Shaping a nanobody against chorismate mutase

A proline in a helix is the landmark of this site on chorismate mutase from Pseudomonadota: its ring meets side chains from two loops of the nanobody. All structures and binding outcomes here come from computation, and none has been measured.

Target sequence: MPKAVKCNSLQDVRDNIDRLDAVIVPLLAERIQYVLQAAQFKETRGDVRIPPRIEFIVDRVRSFAQEEGMDPDMAESIYRHIMEESIAREEVRWDVINED

Starting nanobody: QVQLVETGGGLVQPGGSLRLSCTASGFTSKDLAEYWVRQAPGKGLEWLSGIIVEKGHISYARSVKGRFTISRDNAKNTLYLQMNSLQPDDTAVYFCVKTTQNPTTLRERTYWGQGTQVTVSS

The two are predicted to dock like this:
């Protein structure tokens, strides 16, 4: 389990946060690319949003947060935003694929 | 012909209970998810509870957790929603929803029942 090192200045804190953001954003970018691929497997625009799948992801992410000592409510809140952004973009992709 | 038929709705007093049933027929596609959604008068759709079939994963909306219980009877191809401690705010049309996968194209499709009315009033 990774844990933060003790920082001796605000600059040390900011340097570590900046390093982590450089890892997080590429992972989110990869994630959205797979979400866009899912559009081709949906028969209707409404099939992009599947509530049981959304809630499965939330329960998984809450479990990951507990394992890492992170507040599960915080992890859920962040991931619901990630999923709403993902759904919106998958809907646009679905519209492009099914433009006839 | 595929069909989802909800039954078990009706009028009930506050604090009462109802069990909704949803019987599926005519489906030959792979069953992926089954869930309940409701629509109160003048409001949008609200997801309540669902099952991801292959994983057996069950989830509940926070508004109904502890009061509602979802279950399946595979032999009867029937989905249930046991609703306890009903309040006037639970008044709505309740829909059964199923998502399936076409085994050839691997595409997913969602089917809805016609809904059953639940009214909670004294």
């Amino acid at each position: 389990m990774p844990k933060a090192v003790k920082c001796n200045s605000l600059q040390d804190v900011r340097d570590n946060i900046d390093r982590l953001d450089a890892v997080i954003v590429p992972l989110l970018a990869e994630r959205i690319q797979y979400v866009l691929q899912a559009a081709q497997f949906k028969e209707t625009r409404g099939d992009v949003r599947i509530p049981p799948r959304i809630e499965f992801i939330v329960d998984r992410v809450r479990s990951f947060a507990q394992e890492e000592g992170m507040d599960p409510d915080m992890a859920e809140s962040i991931y619901r935003h990630i999923m709403e952004e993902s759904i919106a973009r998958e809907e646009v992709r679905w519209d492009v694929i099914n433009e006839d | 012909q595929v069909q989802l038929v909800e039954t078990g709705g009706g009028l009930v007093q506050p604090g009462g209970s109802l069990r909704l049933s949803c019987t599926a027929s005519g489906f030959t596609s792979k069953d992926l998810a089954e869930y309940w959604v409701r629509q109160a008068p003048g409001k949008g759709l609200e997801w309540l509870s669902g099952i991801i079939v292959e994983k057996g994963h069950i989830s509940y909306a926070r508004s109904v957790k502890g009061r509602f219980t979802i279950s399946r009877d595979n032999a009867k191809n029937t989905l249930y929603l046991q609703m306890n401690s009903l309040q006037p705010d639970d008044t709505a049309v309740y829909f059964c929803v199923k998502t399936t996968q076409n085994p050839t194209t691997l595409r997913e499709r969602t089917y809805w029942g016609q809904g059953t009315q639940v009214t909670v009033s004294s």

Residues are numbered sequentially along each chain, not by an antibody scheme. The proline is target P52, which lies in a helical patch with P51, R53, E55, F56 and D59. The binder's CDR1, CDR2 and framework W47 cover this patch, while CDR3 runs along target F41, K42 and E43 and reaches D47. Each step is compared with the template, meaning the best design so far.

1. What does S59D/L106I, pairing mutations in CDR2 and CDR3, do? Prediction: Computed binding goes down. In the template, binder S59 rests against target E55, and binder L106 only grazes target F41. The variant has no reliable pose. An aspartate beside the acidic E55 may be repelled, but the two mutations are not separated here. Neither is kept.

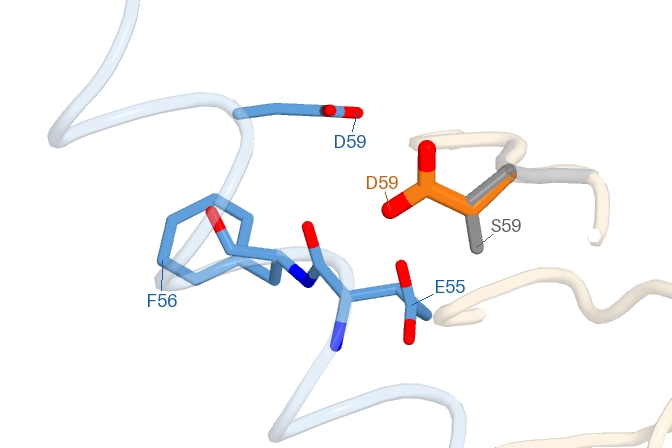
S59D is shown near target E55, F56 and D59, with the variant laid onto the earlier pose, the old side chain gray, the new one orange and target residues blue. Here and below, any dashes link polar atoms that lie close in one sampled model; the description keeps to bonds found in a majority of the models.

2. How does S59K, a positive charge at the same CDR2 position, fare? Prediction: It is strongly disfavored by the calculation. Lysine might seem a natural partner for target E55, yet the binder can no longer be placed with confidence. Serine's small size may matter more here than charge pairing, and S59 stays.

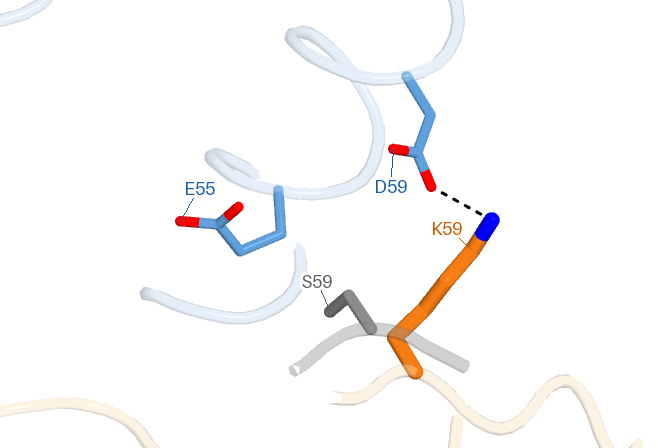
S59K is shown with target E55 and D59.

3. What follows from A33M/H57R, in CDR1 and CDR2? Prediction: The pair is predicted to be deleterious. Binder A33 sits against target P52, while binder H57 lies on target F56 and D59 and hydrogen-bonds to the latter. Longer side chains may disturb these close fits, but the variant has no dependable pose and neither mutation is tested alone. The template stands.

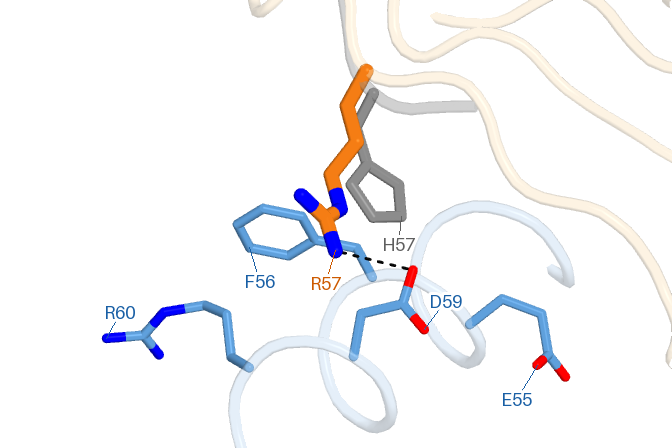
H57R is shown with target E55, F56, D59 and R60.

4. What is the effect of R107M in CDR3? Prediction: Computed binding goes up. The arginine contacts target F41 and E43 and hydrogen-bonds to the backbone of K42. Methionine gives up that bond and lies along target Q40, F41, K42 and E43, while binder I52 loses touch with target F56. A flexible, uncharged chain may settle more readily on this stretch in the present background. R107M enters the template.

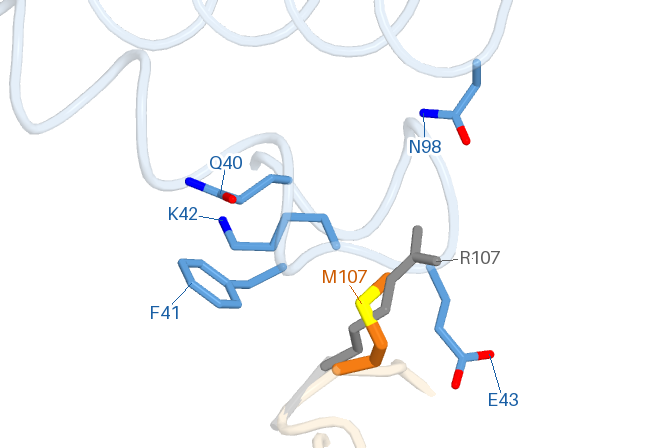
R107M is shown with target Q40, F41, K42 and E43.

5. How does A33G in CDR1 compare? Prediction: The calculation disfavors it. Without alanine's methyl group, the position loses its steady contact with target P52, although binder I52 regains target F56. The small nonpolar contact with the proline ring probably matters, and glycine may also loosen the loop. A33 is retained.

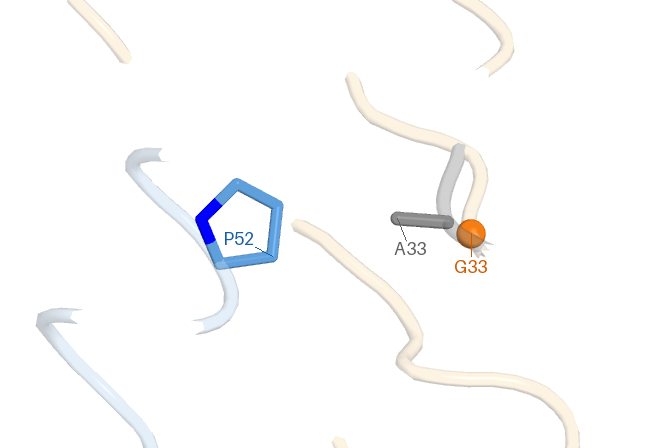
A33G is shown with target P52.

6. What happens with L106F in CDR3? Prediction: The mutation is predicted to be neutral. Leucine only brushes target F41, and phenylalanine does no more, so the added aromatic ring apparently finds no useful stacking. The template keeps L106.

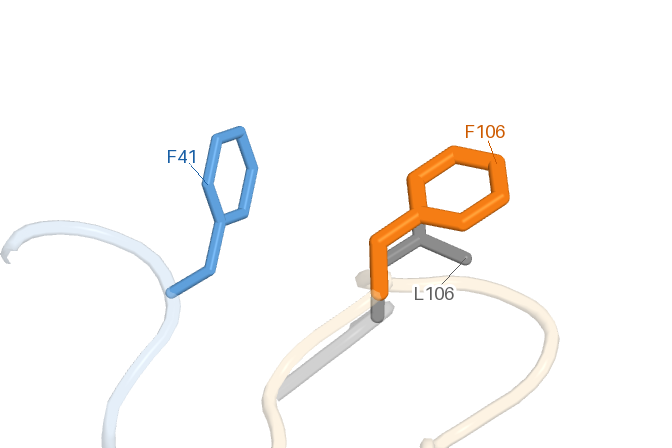
L106F is shown with target F41.

7. Where does I58L in CDR2 leave the design? Prediction: Computed binding is about the same. Either side chain makes only glancing contact with target D59, so moving the branch point probably alters little at the interface. The mutation is not carried forward.

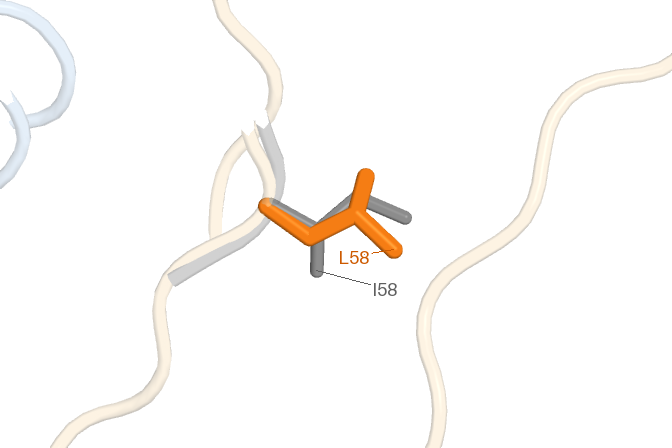
I58L is shown, with no target residue close enough to be drawn.

8. What does G50R/M107H, in CDR2 and CDR3, bring? Prediction: Computed binding goes down sharply. In the template, binder G50 hardly reaches target P52, and binder M107 lies along target Q40 through E43. No trustworthy pose emerges for the variant. Arginine adds bulk and charge where there was no side chain, and histidine puts a polar ring in place of a pliable chain, so either could contribute. Both are dropped.

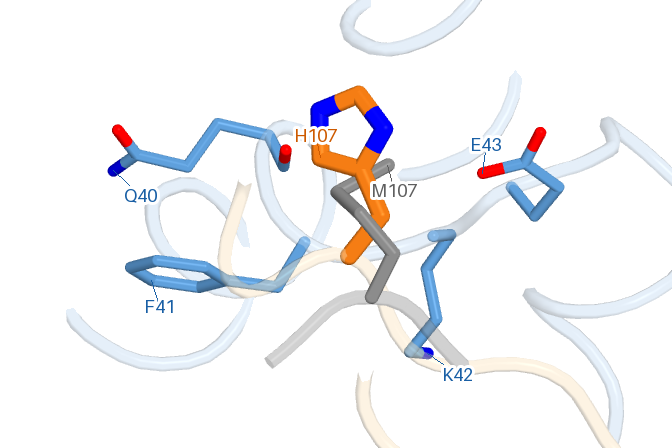
M107H is shown with target Q40, F41, K42 and E43.

9. What does G50R do alone? Prediction: It is predicted to be deleterious. The arginine touches target F56 but brings its positive charge near target R53, and the pose shifts. Binder A33 loses target P52, and binder Y35 and W47 lose target P51. Framework residues V37, L45 and W47 pick up target P52, P51 and F56, respectively. Crowding and repulsion plausibly displace the binder, and the larger fall in step 8 suggests that M107H adds a cost in that pairing. G50 stays.

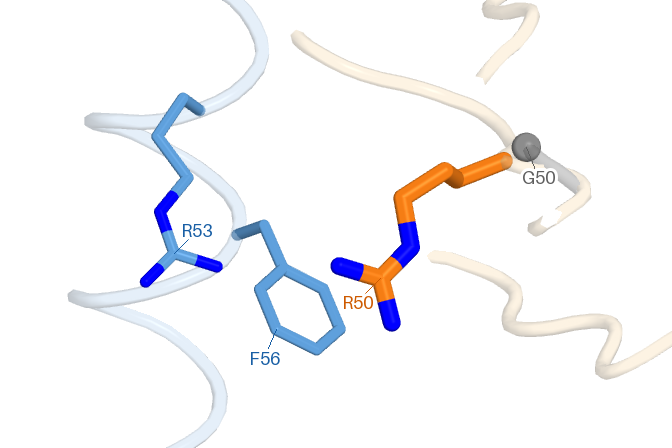
G50R is shown with target R53 and F56, with the old binder laid onto the new pose.

10. How does E108I/T110S in CDR3 turn out? Prediction: The pair is favored by the calculation. Binder position 108 keeps its backbone hydrogen bonds to the backbone of target F41 and E43, and isoleucine adds packing against target K42. Binder S110, like threonine, bonds to target D47 through both backbone and side chain. Nonpolar contact with the lysine is a plausible source of the gain, but neither mutation is isolated. Both join the template.

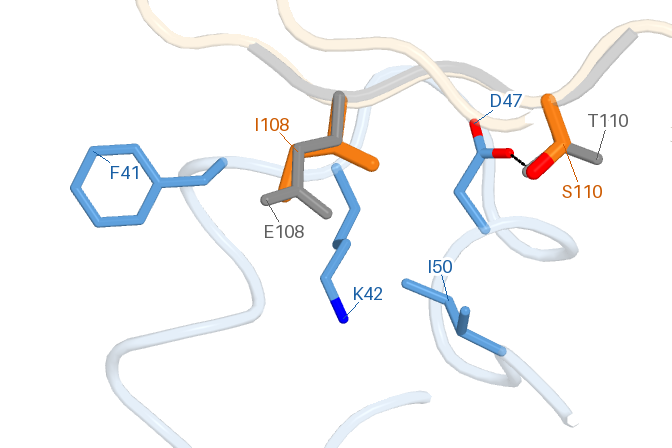
E108I/T110S is shown with target F41, K42, D47 and I50.

11. What comes of I51A in CDR2? Prediction: The calculation shows no real preference. Binder I51 has only marginal contact with target P52, as does alanine, so the larger side chain seems to offer the target little. The template retains I51.

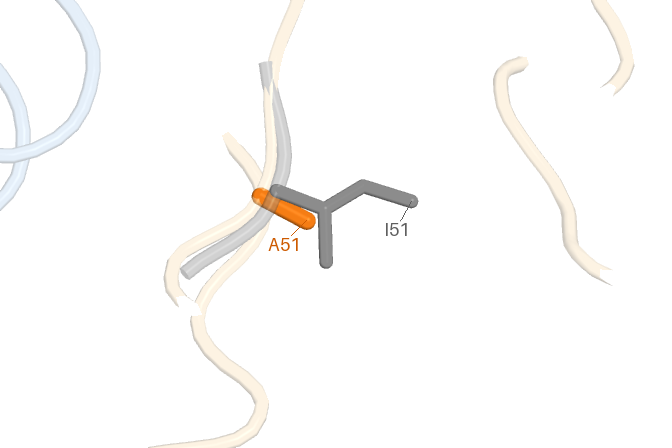
I51A is shown, with no target residue near enough to be drawn.

12. What happens when M107R returns arginine to this CDR3 position? Prediction: Computed binding holds roughly level. Arginine contacts target F41 and E43 but lacks methionine's packing on Q40 and K42, while binder I108 gains target I50. That contact may compensate, which would mean that methionine's advantage in step 4 depends on its neighbors. M107 remains in the template.

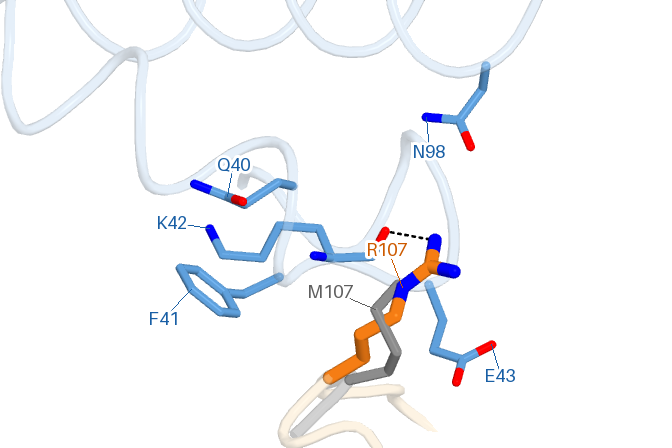
M107R is shown with target Q40, F41, K42 and E43.

13. How does the design respond to S110L in CDR3? Prediction: The mutation is predicted to be severely deleterious. Serine hydrogen-bonds to target D47 through its backbone and its hydroxyl, and the leucine variant yields no credible pose. Leucine lacks the hydroxyl that serine and threonine share and is bulkier than either, suggesting that the aspartate needs a small hydrogen-bond donor opposite it. S110 is kept.

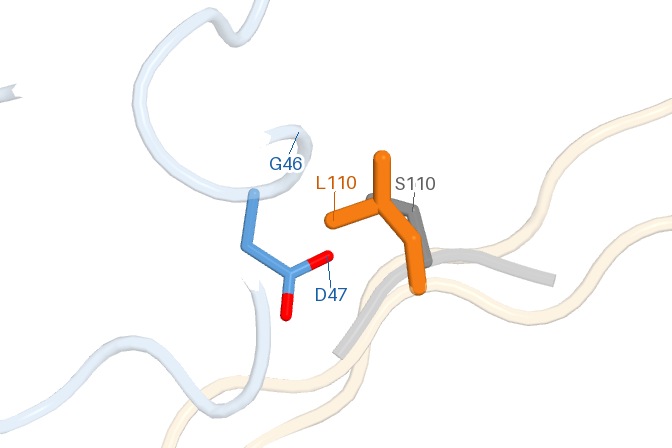
S110L is shown with target G46 and D47.

14. What is the result of I108V in CDR3? Prediction: It is predicted to be neutral. Valine preserves the backbone bonds to target F41 and E43 and still leans on K42. Isoleucine's extra carbon therefore appears dispensable, though the template continues with I108.

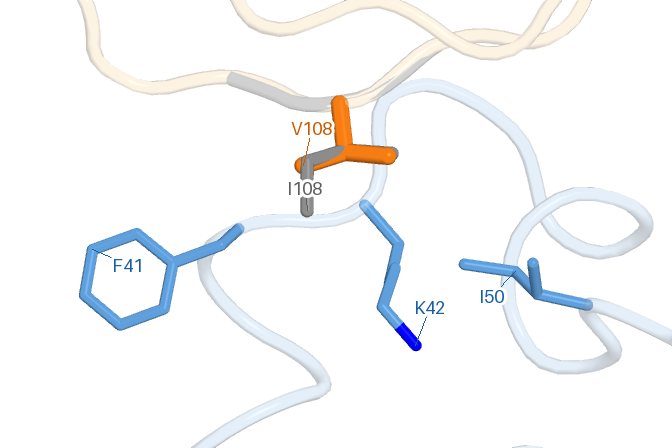
I108V is shown with target F41, K42 and I50.

15. How does I52L in CDR2 fare? Prediction: The mutation is predicted to be beneficial. Isoleucine contacts target P52 and R53, and leucine holds both while also reaching F56. Elsewhere, binder L106 settles against target F41. Leucine branches farther from the backbone and may fit this helical surface better, although the gain could be shared between the two regions. I52L becomes part of the template.

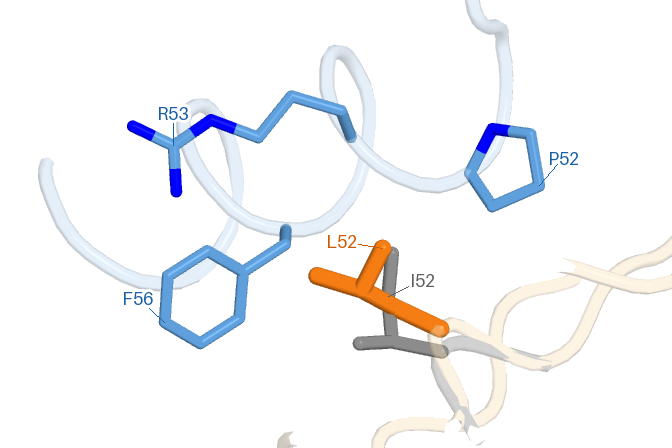
I52L is shown with target P52, R53 and F56.

16. What does M107E/R109N do in CDR3? Prediction: Computed binding goes down. Binder M107 lies against target F41, K42 and E43, whereas glutamate loses that packing and places a negative charge near E43. Binder N109 keeps arginine's contact with target E43 and adds a hydrogen bond, but carries no positive charge. The pair probably makes the loop too negative for this spot, with the share of each mutation unknown. Neither is adopted.

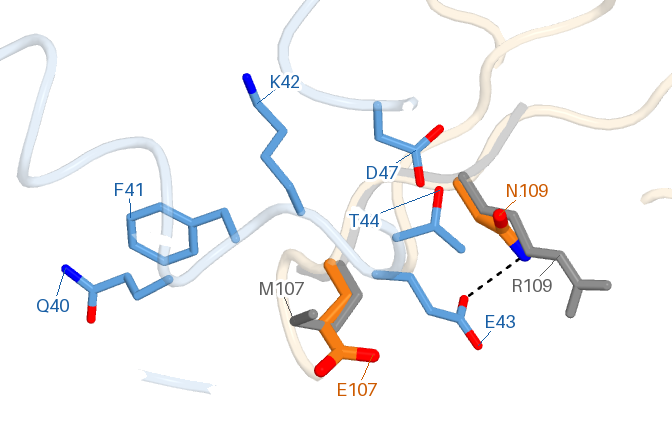
M107E/R109N is shown with target Q40, F41, K42, E43, T44 and D47.

17. What is the effect of K30I in CDR1? Prediction: Computed binding is essentially unchanged. Neither lysine nor isoleucine makes lasting contact with the target, which likely explains why so different a side chain matters so little. K30 stays.

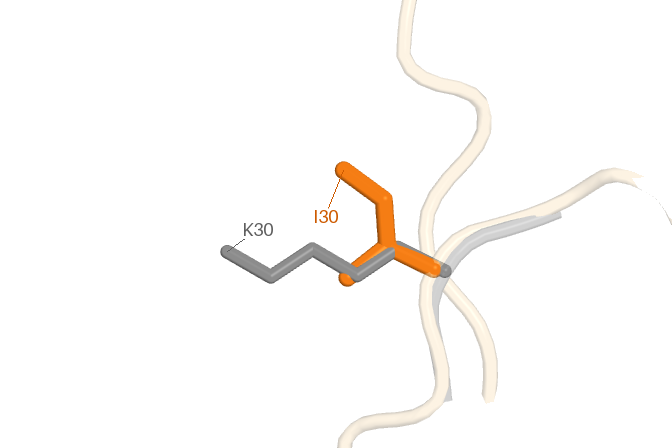
K30I is shown, with no target residue close enough to be drawn.

18. How does Y35M/L52K, in CDR1 and CDR2, compare? Prediction: The calculation disfavors it heavily. Binder Y35 spans target P51 and P52, but methionine reaches only P52. Lysine at binder position 52 still touches target R53 and F56, yet loses P52 and sets its charge beside that of R53. Poorer cover of the prolines and charge repulsion may both contribute, and this step cannot separate them. The template is unchanged.

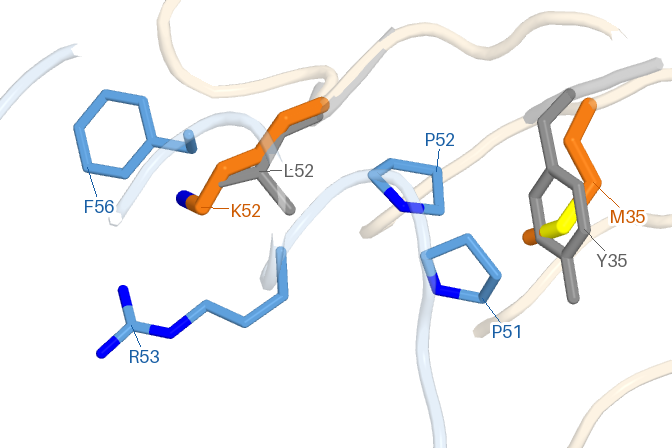
Y35M/L52K is shown with target P51, P52, R53 and F56.

The best design overall is the template from step 15, which carries I52L/R107M/E108I/T110S. Its computed binding is far better than that of the starting nanobody, and its interface is predicted with confidence.

Final sequence: QVQLVETGGGLVQPGGSLRLSCTASGFTSKDLAEYWVRQAPGKGLEWLSGILVEKGHISYARSVKGRFTISRDNAKNTLYLQMNSLQPDDTAVYFCVKTTQNPTTLMIRSYWGQGTQVTVSS

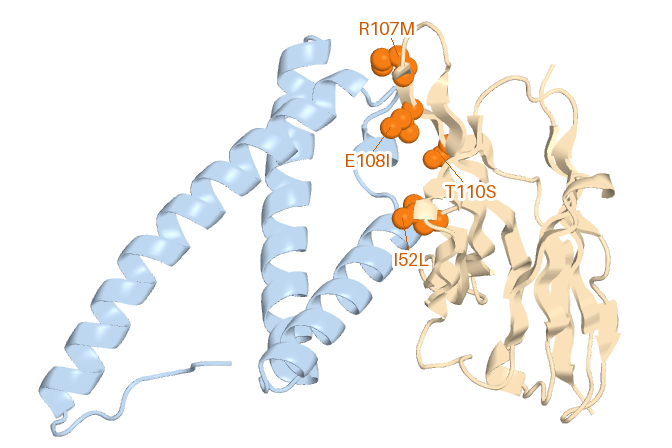
The whole final complex is shown with the target pale blue, the binder pale orange and the side chains that differ from the start as orange spheres.

On the helical patch, the predictions favor close, largely nonpolar packing. Binder A33 offers a methyl group to target P52, binder Y35 covers both prolines with its ring, and binder W47 meets target P51 and E55. Leucine is preferred to isoleucine at binder position 52, where it spans target P52, R53 and F56. Binder K55 and H57 also lie on target F56, with the histidine hydrogen-bonded to target D59. The case for binder Y35, W47, K55 and H57 rests on modelled contacts or paired mutations, since none is changed alone.

Along CDR3, the predictions favor backbone pairing of binder position 108 with target F41 and E43, with isoleucine or valine resting on target K42. They also favor a small hydroxyl side chain at binder position 110, facing target D47. Methionine suits binder position 107, although arginine does about as well once I108 and S110 are present. Binder L106 and R109 complete this strip against target F41 and E43, respectively.

The calculation disfavors glycine at binder position 33, arginine at 50, lysine at 59 and leucine at 110, which suggests keeping alanine at the first and small residues at the others. Variants that put a positive charge beside target R53, or a negative one beside target E43 or E55, also lose computed binding, though most of that evidence comes from paired mutations. The single mutations tried at binder positions 30, 51, 58 and 106, made where contact is faint or absent, are predicted to change little.